Biochemist: What are the two sequences?

Structural biologist: The target is D,D-heptose 1,7-bisphosphate phosphatase from Balneolaceae, possibly one domain of it: MNKAFFLDRDGTLNIDYNYVHTPEEWTWCNGALDALQWMKERKFKIIVVTNQSGIARGRYTEQHVQDLHRWVDKELAKRDLHIDDWYYAPHHPKHDPDNKHAPEDRKPGTGMFEKAAAKHDIDFSKSYMAGDKITDLKPAIELNMTPFFIRSRHEANQDKKWLKRYEIPAFDNIGQVISSPYFQ

The starting design is a 67-residue minibinder: MEIAERKLDESDDGDKVLLIYLYDPEINPDPKKPKESPAILIVVNGKSIEEIDKLGEEKTKEFLKSL

Computed backbone of the complex, before any changes:
């Protein structure tokens, strides 16, 4: 079974500008490319898991998201980097009344993680999850992965008591995670 | 660098957010065409219009000092 590094997209890999869906809106977070290089060198499966309710809300389409992720793949390939797979959740409970999109895929649900583990033969007990929201990290607790919290533009809205209760370490970016004593 | 536009929106999680777009004449010479992405995003759930305005001014000053 493989080890994986699960990554949130907005606020972890790219700056969260609200409903990022085009290449022109993509700006790498500090340390993101360094972290991807480090994960590649250590043979992690690199898996992105992202909530994209802009689809259910009618702000953009699945094709926009797929095209953006393909563009990111091409940009990474120029640097001899990669992401092994992308999972996105188009559902929102208030904007998908017929559950046309799989509601279990939206974090804090585990659906995207379980799909990735089945496809890539992932051992969750050897795997990690980094994200900028508590809803990103609840699946890690449920699946027995090691979580890391990333401080972002949403930090003030996150329940710090919950983070403390589960002893979840917090970092200013994903580059600090991979350079921390946790991975010495 | 100067404020070009402010607007309120709703995030993916349903949070109320204030978006602040800045104008930089060295990067974007047309002050009526701000950068495509906001420089500042602030969660403003449960805040009055007065509180939102004050928070926006505070965060803009902090951002400009960080340049």
């Amino acid at each position: 079974m493989n080890k994986a590094f699960f990554l949130d997209r907005d606020g972890t890999l790219n700056i969260d500008y609200n409903y990022v869906h085009t290449p022109e809106e993509w700006t790498w977070c500090n340390g993101a490319l360094d972290a991807l290089q480090w994960m590649k060198e250590r043979k992690f499966k690199i898996i992105v898991v992202t909530n994209q309710s802009g689809i259910a809300r009618g702000r953009y389409t699945e094709q926009h998201v797929q095209d953006l992720h393909r563009w990111v793949d091409k940009e990474l390939a120029k640097r001899d980097l990669h992401i092994d797979d992308w999972y996105y959740a188009p559902h929102h409970p208030k904007h998908d009344p017929d559950n046309k999109h799989a509601p279990e895929d939206r974090k804090p649900g585990t659906g995207m993680f379980e799909k990735a583990a089945a496809k890539h033969d992932i051992d969750f007990s050897k795997s990690y999850m980094a994200g900028d929201k508590i809803t990103d990290l609840k699946p890690a607790i449920e699946l027995n992965m090691t979580p890391f919290f990333i401080r972002s533009r949403h930090e003030a809205n996150q329940d710090k008591k919950w983070l403390k209760r589960y002893e979840i370490p917090a970092f200013d970016n994903i580059g600090q995670v991979i350079s921390s004593p946790y991975f010495q | 660098m100067e404020i070009a536009e402010r607007k309120l929106d709703e995030s993916d999680d349903g949070d109320k957010v204030l978006l602040i777009y800045l104008y930089d004449p060295e990067i974007n010479p047309d002050p009526k065409k701000p950068k495509e992405s906001p420089a500042i995003l602030i969660v403003v759930n449960g805040k009055s219009i007065e509180e939102i305005d004050k928070l926006g001014e505070e965060k803009t000053k902090e951002f400009l000092k960080s340049l």

Biochemist: And the site?

Structural biologist: It is mostly loops. Binder residues 9 to 13, largely acidic, meet target R57, R59, R106 and K133, while the binder's third strand lies along target Y17, N18, R153 and H154. Every structure and binding effect here is a computed prediction, not a measurement. Each trial mutates the best binder so far, the incumbent, and is compared with it.

Biochemist: Trial 1 is L41→K. What does the leucine touch?

Structural biologist: It rests against target N18 and R153. The mutation ranks about level, so the starting design stays. Lysine forms a salt bridge with target D16 and a hydrogen bond to N18, perhaps offset by lost packing on R153 and between binder V43 and target H154.

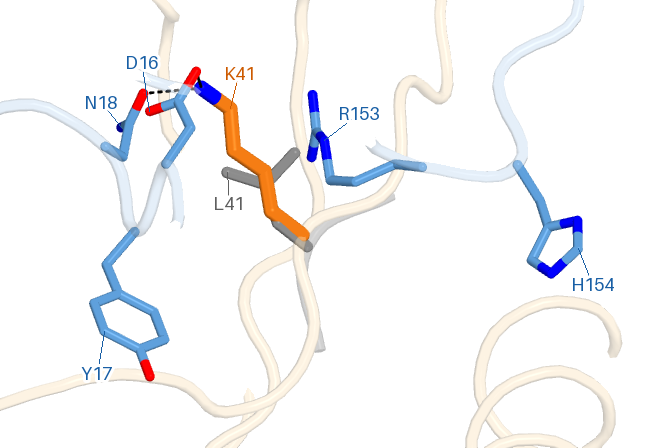
L41→K near target D16, N18 and R153, with the old side chain gray, the new one orange and target residues blue. Each close-up shows one of several predicted models, with close polar atoms joined by dashes; the text goes by what most predictions agree on, which may be fewer bonds.

Biochemist: Trial 2 combines L41→K with E36→L and P38→G.

Structural biologist: Binder E36 grazes target E24, and binder P38 leans on target Y17. The set is computed to be favorable and becomes the incumbent. Binder L36 packs against target Y17 and bonds to it through the backbone, while binder K41 engages target D16, N18 and H154. Glycine may let the chain settle differently, but no single mutation can take the credit.

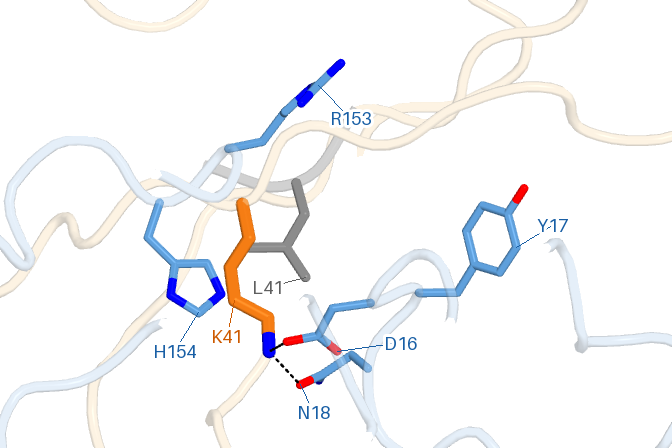
L41→K near target D16, N18 and H154.

Biochemist: What about trial 3, with D12→E, L19→N and I42→V?

Structural biologist: Binder D12 hydrogen-bonds to target S53 and pairs with R106. Binder L19 touches target N18, and binder I42 has no steady partner. The variant ranks far lower. It has no reliable predicted pose, so contacts cannot identify the cause.

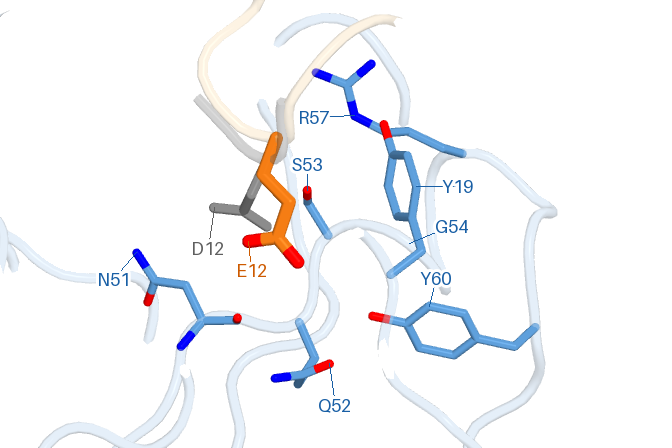
D12→E near target N51, S53 and R57.

Biochemist: Trial 4 brings S11→T, G14→Q and K41→Y.

Structural biologist: Binder S11 makes backbone bonds to target Y19 and R57, binder G14 brushes target R57 and H92, and binder K41 pairs with target D16. Together the mutations are computed to be strongly unfavorable. Glutamine reaches target H92 and K94, but threonine loses the Y19 bond, and tyrosine swaps the salt bridge for packing on target R153. Any of them could contribute.

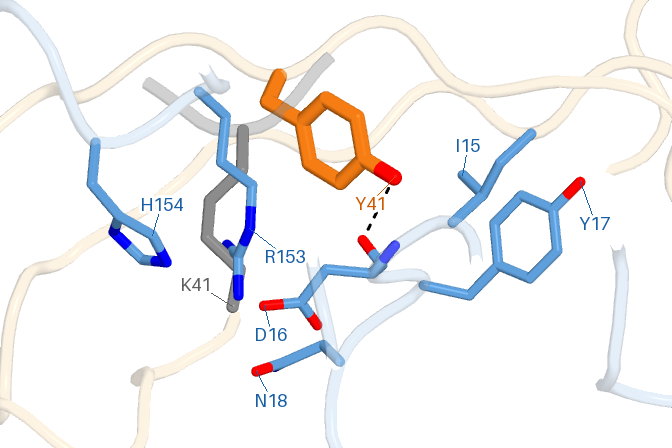
K41→Y near target D16, N18 and R153.

Biochemist: Trial 5 is F63→Y, in the binder's helix.

Structural biologist: The phenylalanine lies against target R153. The ranking hardly moves, and the incumbent stays. Tyrosine makes no steady target contact, suggesting that this packing matters little.

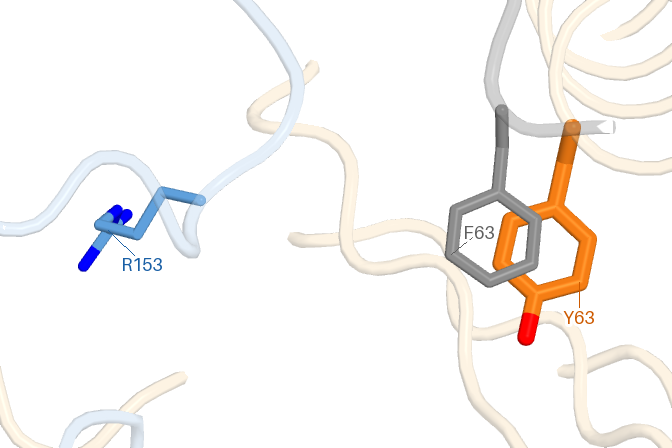
F63→Y near target R153.

Biochemist: And D12→H, in trial 6?

Structural biologist: Besides its bonds to target S53 and R106, the aspartate contacts N51. Histidine ranks lower. It keeps the S53 bonds and touches target Y19 and Q52, but the R106 salt bridge goes, as does the one from binder D13 to target K133. This basic patch probably prefers an acid.

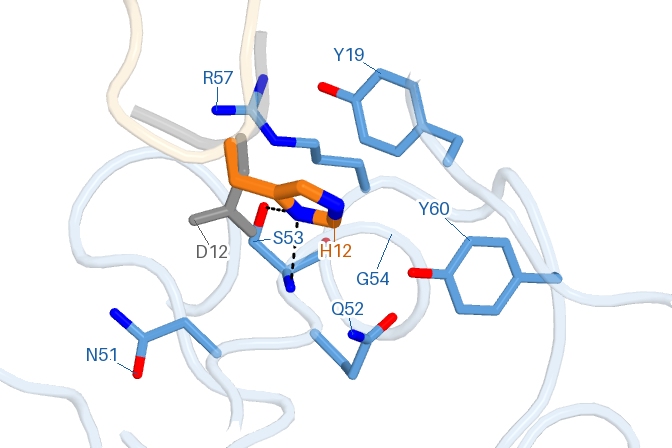
D12→H near target Y19, Q52 and S53.

Biochemist: Trial 7 lengthens an acid, D15→E.

Structural biologist: Binder D15 only skims target N157. The mutation is computed to be about neutral and is not kept. Glutamate reaches a salt bridge with target R153, but an exposed ion pair may barely repay the water it displaces.

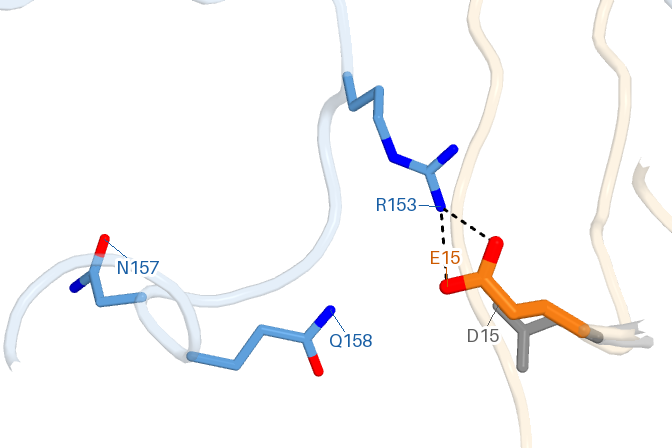
D15→E near target R153 and N157.

Biochemist: What happens with D9→S in trial 8?

Structural biologist: Binder D9 hydrogen-bonds to target N18 and forms a salt bridge with target R59. With serine, the design ranks far lower. The short, neutral side chain makes neither interaction, which suggests that the carboxylate is an anchor.

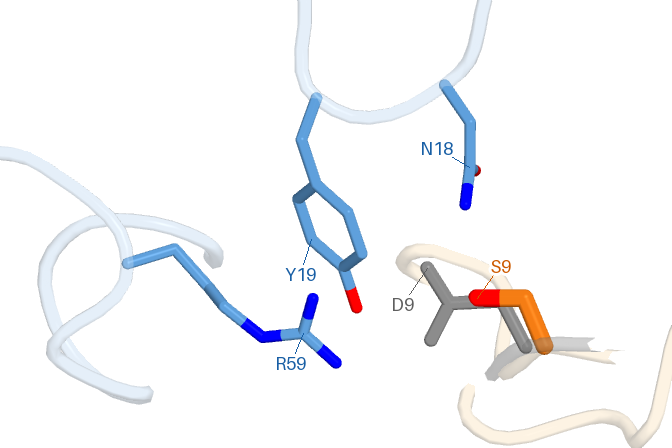
D9→S near target N18 and R59.

Biochemist: Trial 9 has D12→M, L19→F and K59→F.

Structural biologist: Binder D12 pairs with target R106, binder L19 touches target N18, and binder K59 pairs with target E155. The combination is computed to be unfavorable. Methionine meets target Y19 and Q52, and the phenylalanines meet N18 and H154. Both salt bridges vanish, along with binder D9's, and the new packing apparently fails to compensate.

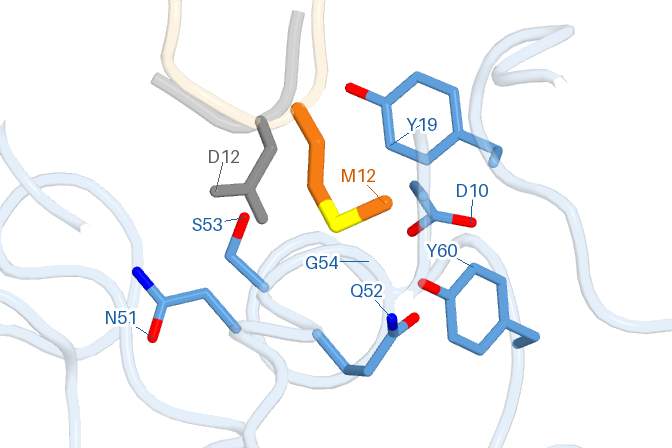
D12→M near target Y19, Q52 and S53.

Biochemist: Trial 10 tries F63→Q.

Structural biologist: This replaces the ring lying on target R153. It ranks much the same and is not adopted. Glutamine scarcely reaches target H154, so again the ring seems dispensable.

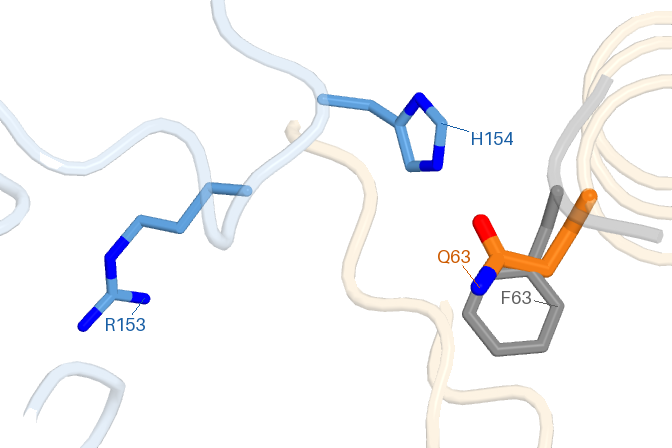
F63→Q near target R153 and H154.

Biochemist: Trial 11 takes G14→Q alone.

Structural biologist: The glycine follows the binder's acidic loop and only lightly touches target R57 and H92. Glutamine ranks far lower, with no dependable pose. Glycine allows backbone angles that other residues resist, and the loop may need them. This mutation could have been enough to cause trial 4's drop.

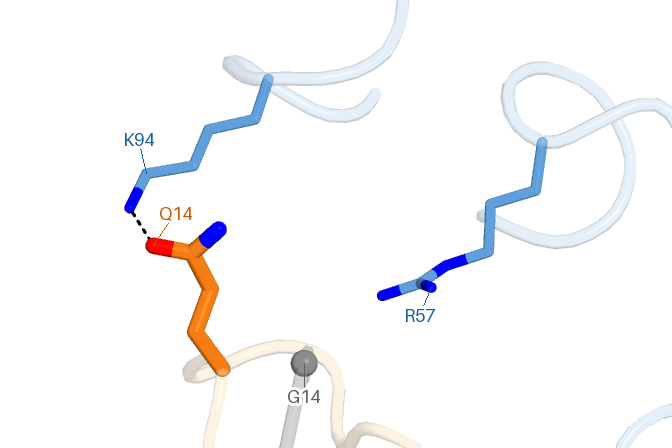
G14→Q near target R57 and K94.

Biochemist: Trial 12 is E10→V, A39→E and I42→H.

Structural biologist: Binder E10 pairs with target R57 and makes backbone bonds to N18 and Y19. Binder A39 sits against target Y17, while binder I42 lacks a steady contact. The trio is computed to be highly unfavorable, and its placement is uncertain. Removing an acid or crowding Y17 could be responsible, but there are no reliable contacts to tell.

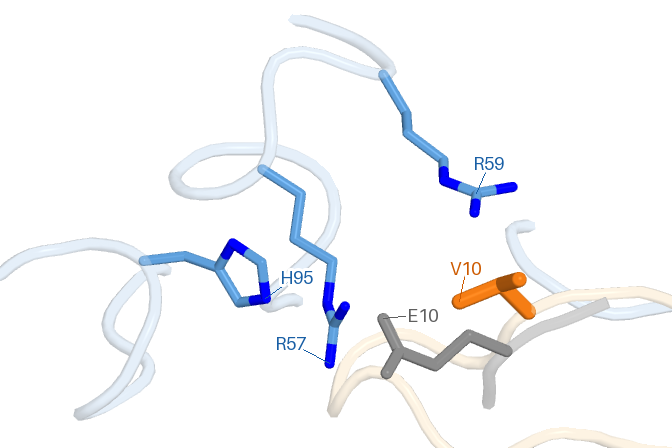
E10→V, overlaid on the incumbent's pose, near target R57, R59 and H95.

Biochemist: How does K41→F fare in trial 13?

Structural biologist: The lysine pairs with target D16 and hydrogen-bonds to N18 and H154. Phenylalanine ranks far lower. It touches all three without those bonds, and binder D13 loses its salt bridge to target R106. Leucine did about as well as lysine in the starting design, so the bulky ring may matter as much as the missing charge.

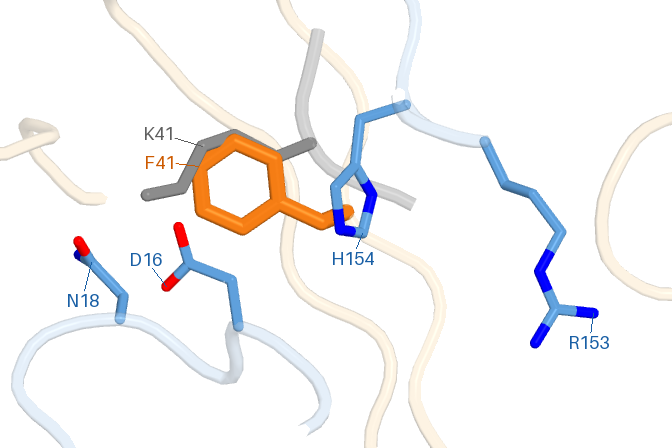
K41→F near target D16, N18 and H154.

Biochemist: Trial 14 is Y21→L.

Structural biologist: Binder Y21 lies against target Y17 and hydrogen-bonds to its backbone. Leucine ranks higher, giving a new incumbent. It keeps the packing, and backbone bonds appear from binder S37 to target Y17 and from binder L36 to target T27. The smaller side chain probably lets that stretch seat more closely, although binder K41 now sits near the like charge of target R153.

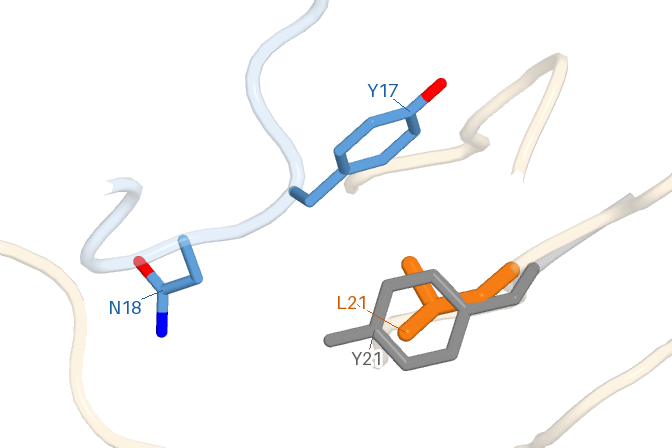
Y21→L near target Y17 and N18.

Biochemist: Trial 15 introduces E10→Y, L21→F and L36→Y.

Structural biologist: Binder E10 pairs with target R57, and both leucines flank target Y17. The result is computed to be strongly unfavorable. The rings at 21 and 36 still touch Y17, but the R57 salt bridge disappears, as do the backbone bonds from binder 36 to target T27 and binder S37 to Y17. Lost charge and crowding are both plausible causes.

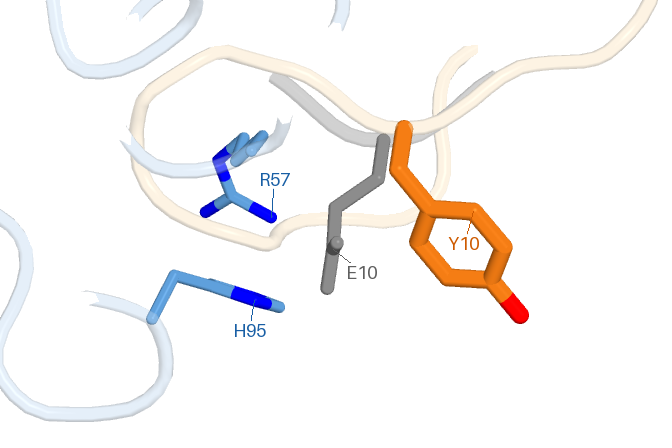
E10→Y near target R57 and H95.

Biochemist: And trial 16, A39→M?

Structural biologist: The alanine's methyl group meets target Y17. Methionine ranks far lower. It touches more, reaching target I15 and D16 too, yet the backbone bond from binder S37 to target Y17 is lost. The longer side chain probably props the surfaces apart.

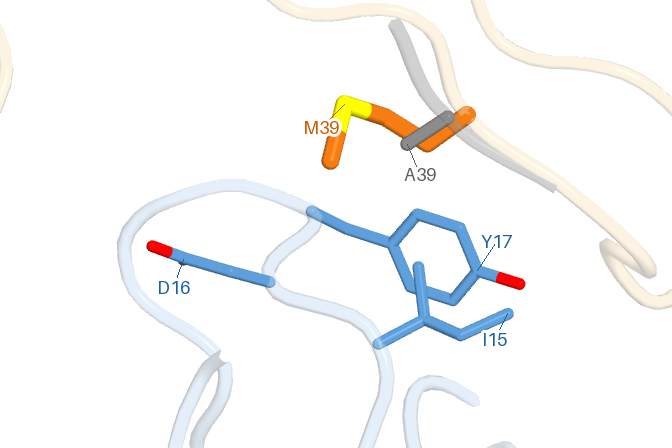
A39→M near target I15, D16 and Y17.

Biochemist: Trial 17 takes D12→E alone.

Structural biologist: The aspartate still engages target N51, S53 and R106. Glutamate ranks about equal, so the incumbent stands. It preserves the S53 hydrogen bonds and the R106 salt bridge, suggesting that charge matters more than length. That points to L19→N or I42→V in trial 3, though the incumbent differed then.

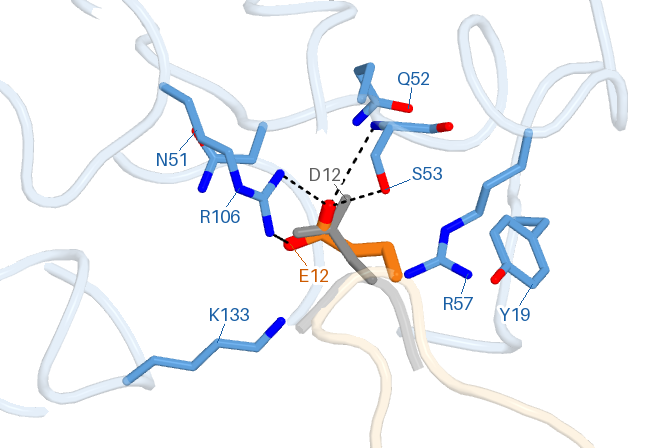
D12→E near target N51, S53 and R106.

Biochemist: Trial 18 combines S11→T, A39→W and I42→Y.

Structural biologist: Binder S11 bonds to target Y19 and R57, binder A39 meets target Y17, and binder I42 now touches target H154. The variant ranks far lower. Threonine keeps both backbone bonds, tryptophan contacts target I15 and Y17, and tyrosine loses H154. Binder D12 also loses some bonds to target S53. Bulk at 39 would fit trial 16, but it is not isolated here.

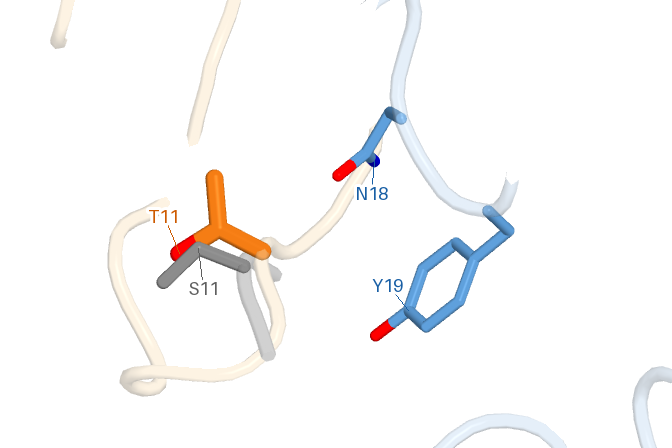
S11→T near target N18 and Y19.

Biochemist: Which design is best overall?

Structural biologist: The one from trial 14, carrying Y21→L, E36→L, P38→G and L41→K. It ranks far higher than the start, with a confidently predicted interface: MEIAERKLDESDDGDKVLLILLYDPEINPDPKKPKLSGAIKIVVNGKSIEEIDKLGEEKTKEFLKSL

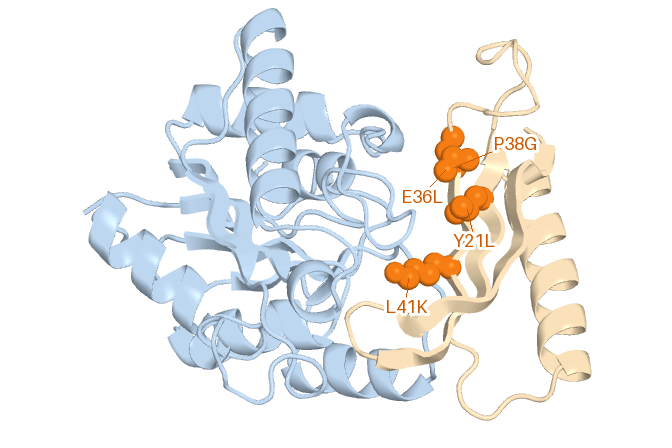
The final complex, with the target pale blue, the binder pale orange and the mutated side chains as orange spheres.

Biochemist: So what does this target want from a binder?

Structural biologist: The predictions favor an acidic stretch across its basic patch. Binder D9 pairs with target R59, E10 with R57, D12 with R106, and D13 with R106 and K133. Single mutations support an acid at 9 and either acid at 12, while the case for 10 and 13 rests mainly on contacts. Binder S11 adds backbone bonds, and 14 is best left as glycine.

Around target Y17, they favor modest nonpolar side chains: binder L21, A39 and L36, the last adopted together with G38. At binder 41, lysine suits target D16 and N18, while binder 15 and 63 tolerate the changes tried. Avoid removing the anchoring acids, enlarging 39 or putting an aromatic ring at 41, since extra packing here tends to come at the cost of predicted hydrogen bonds and salt bridges.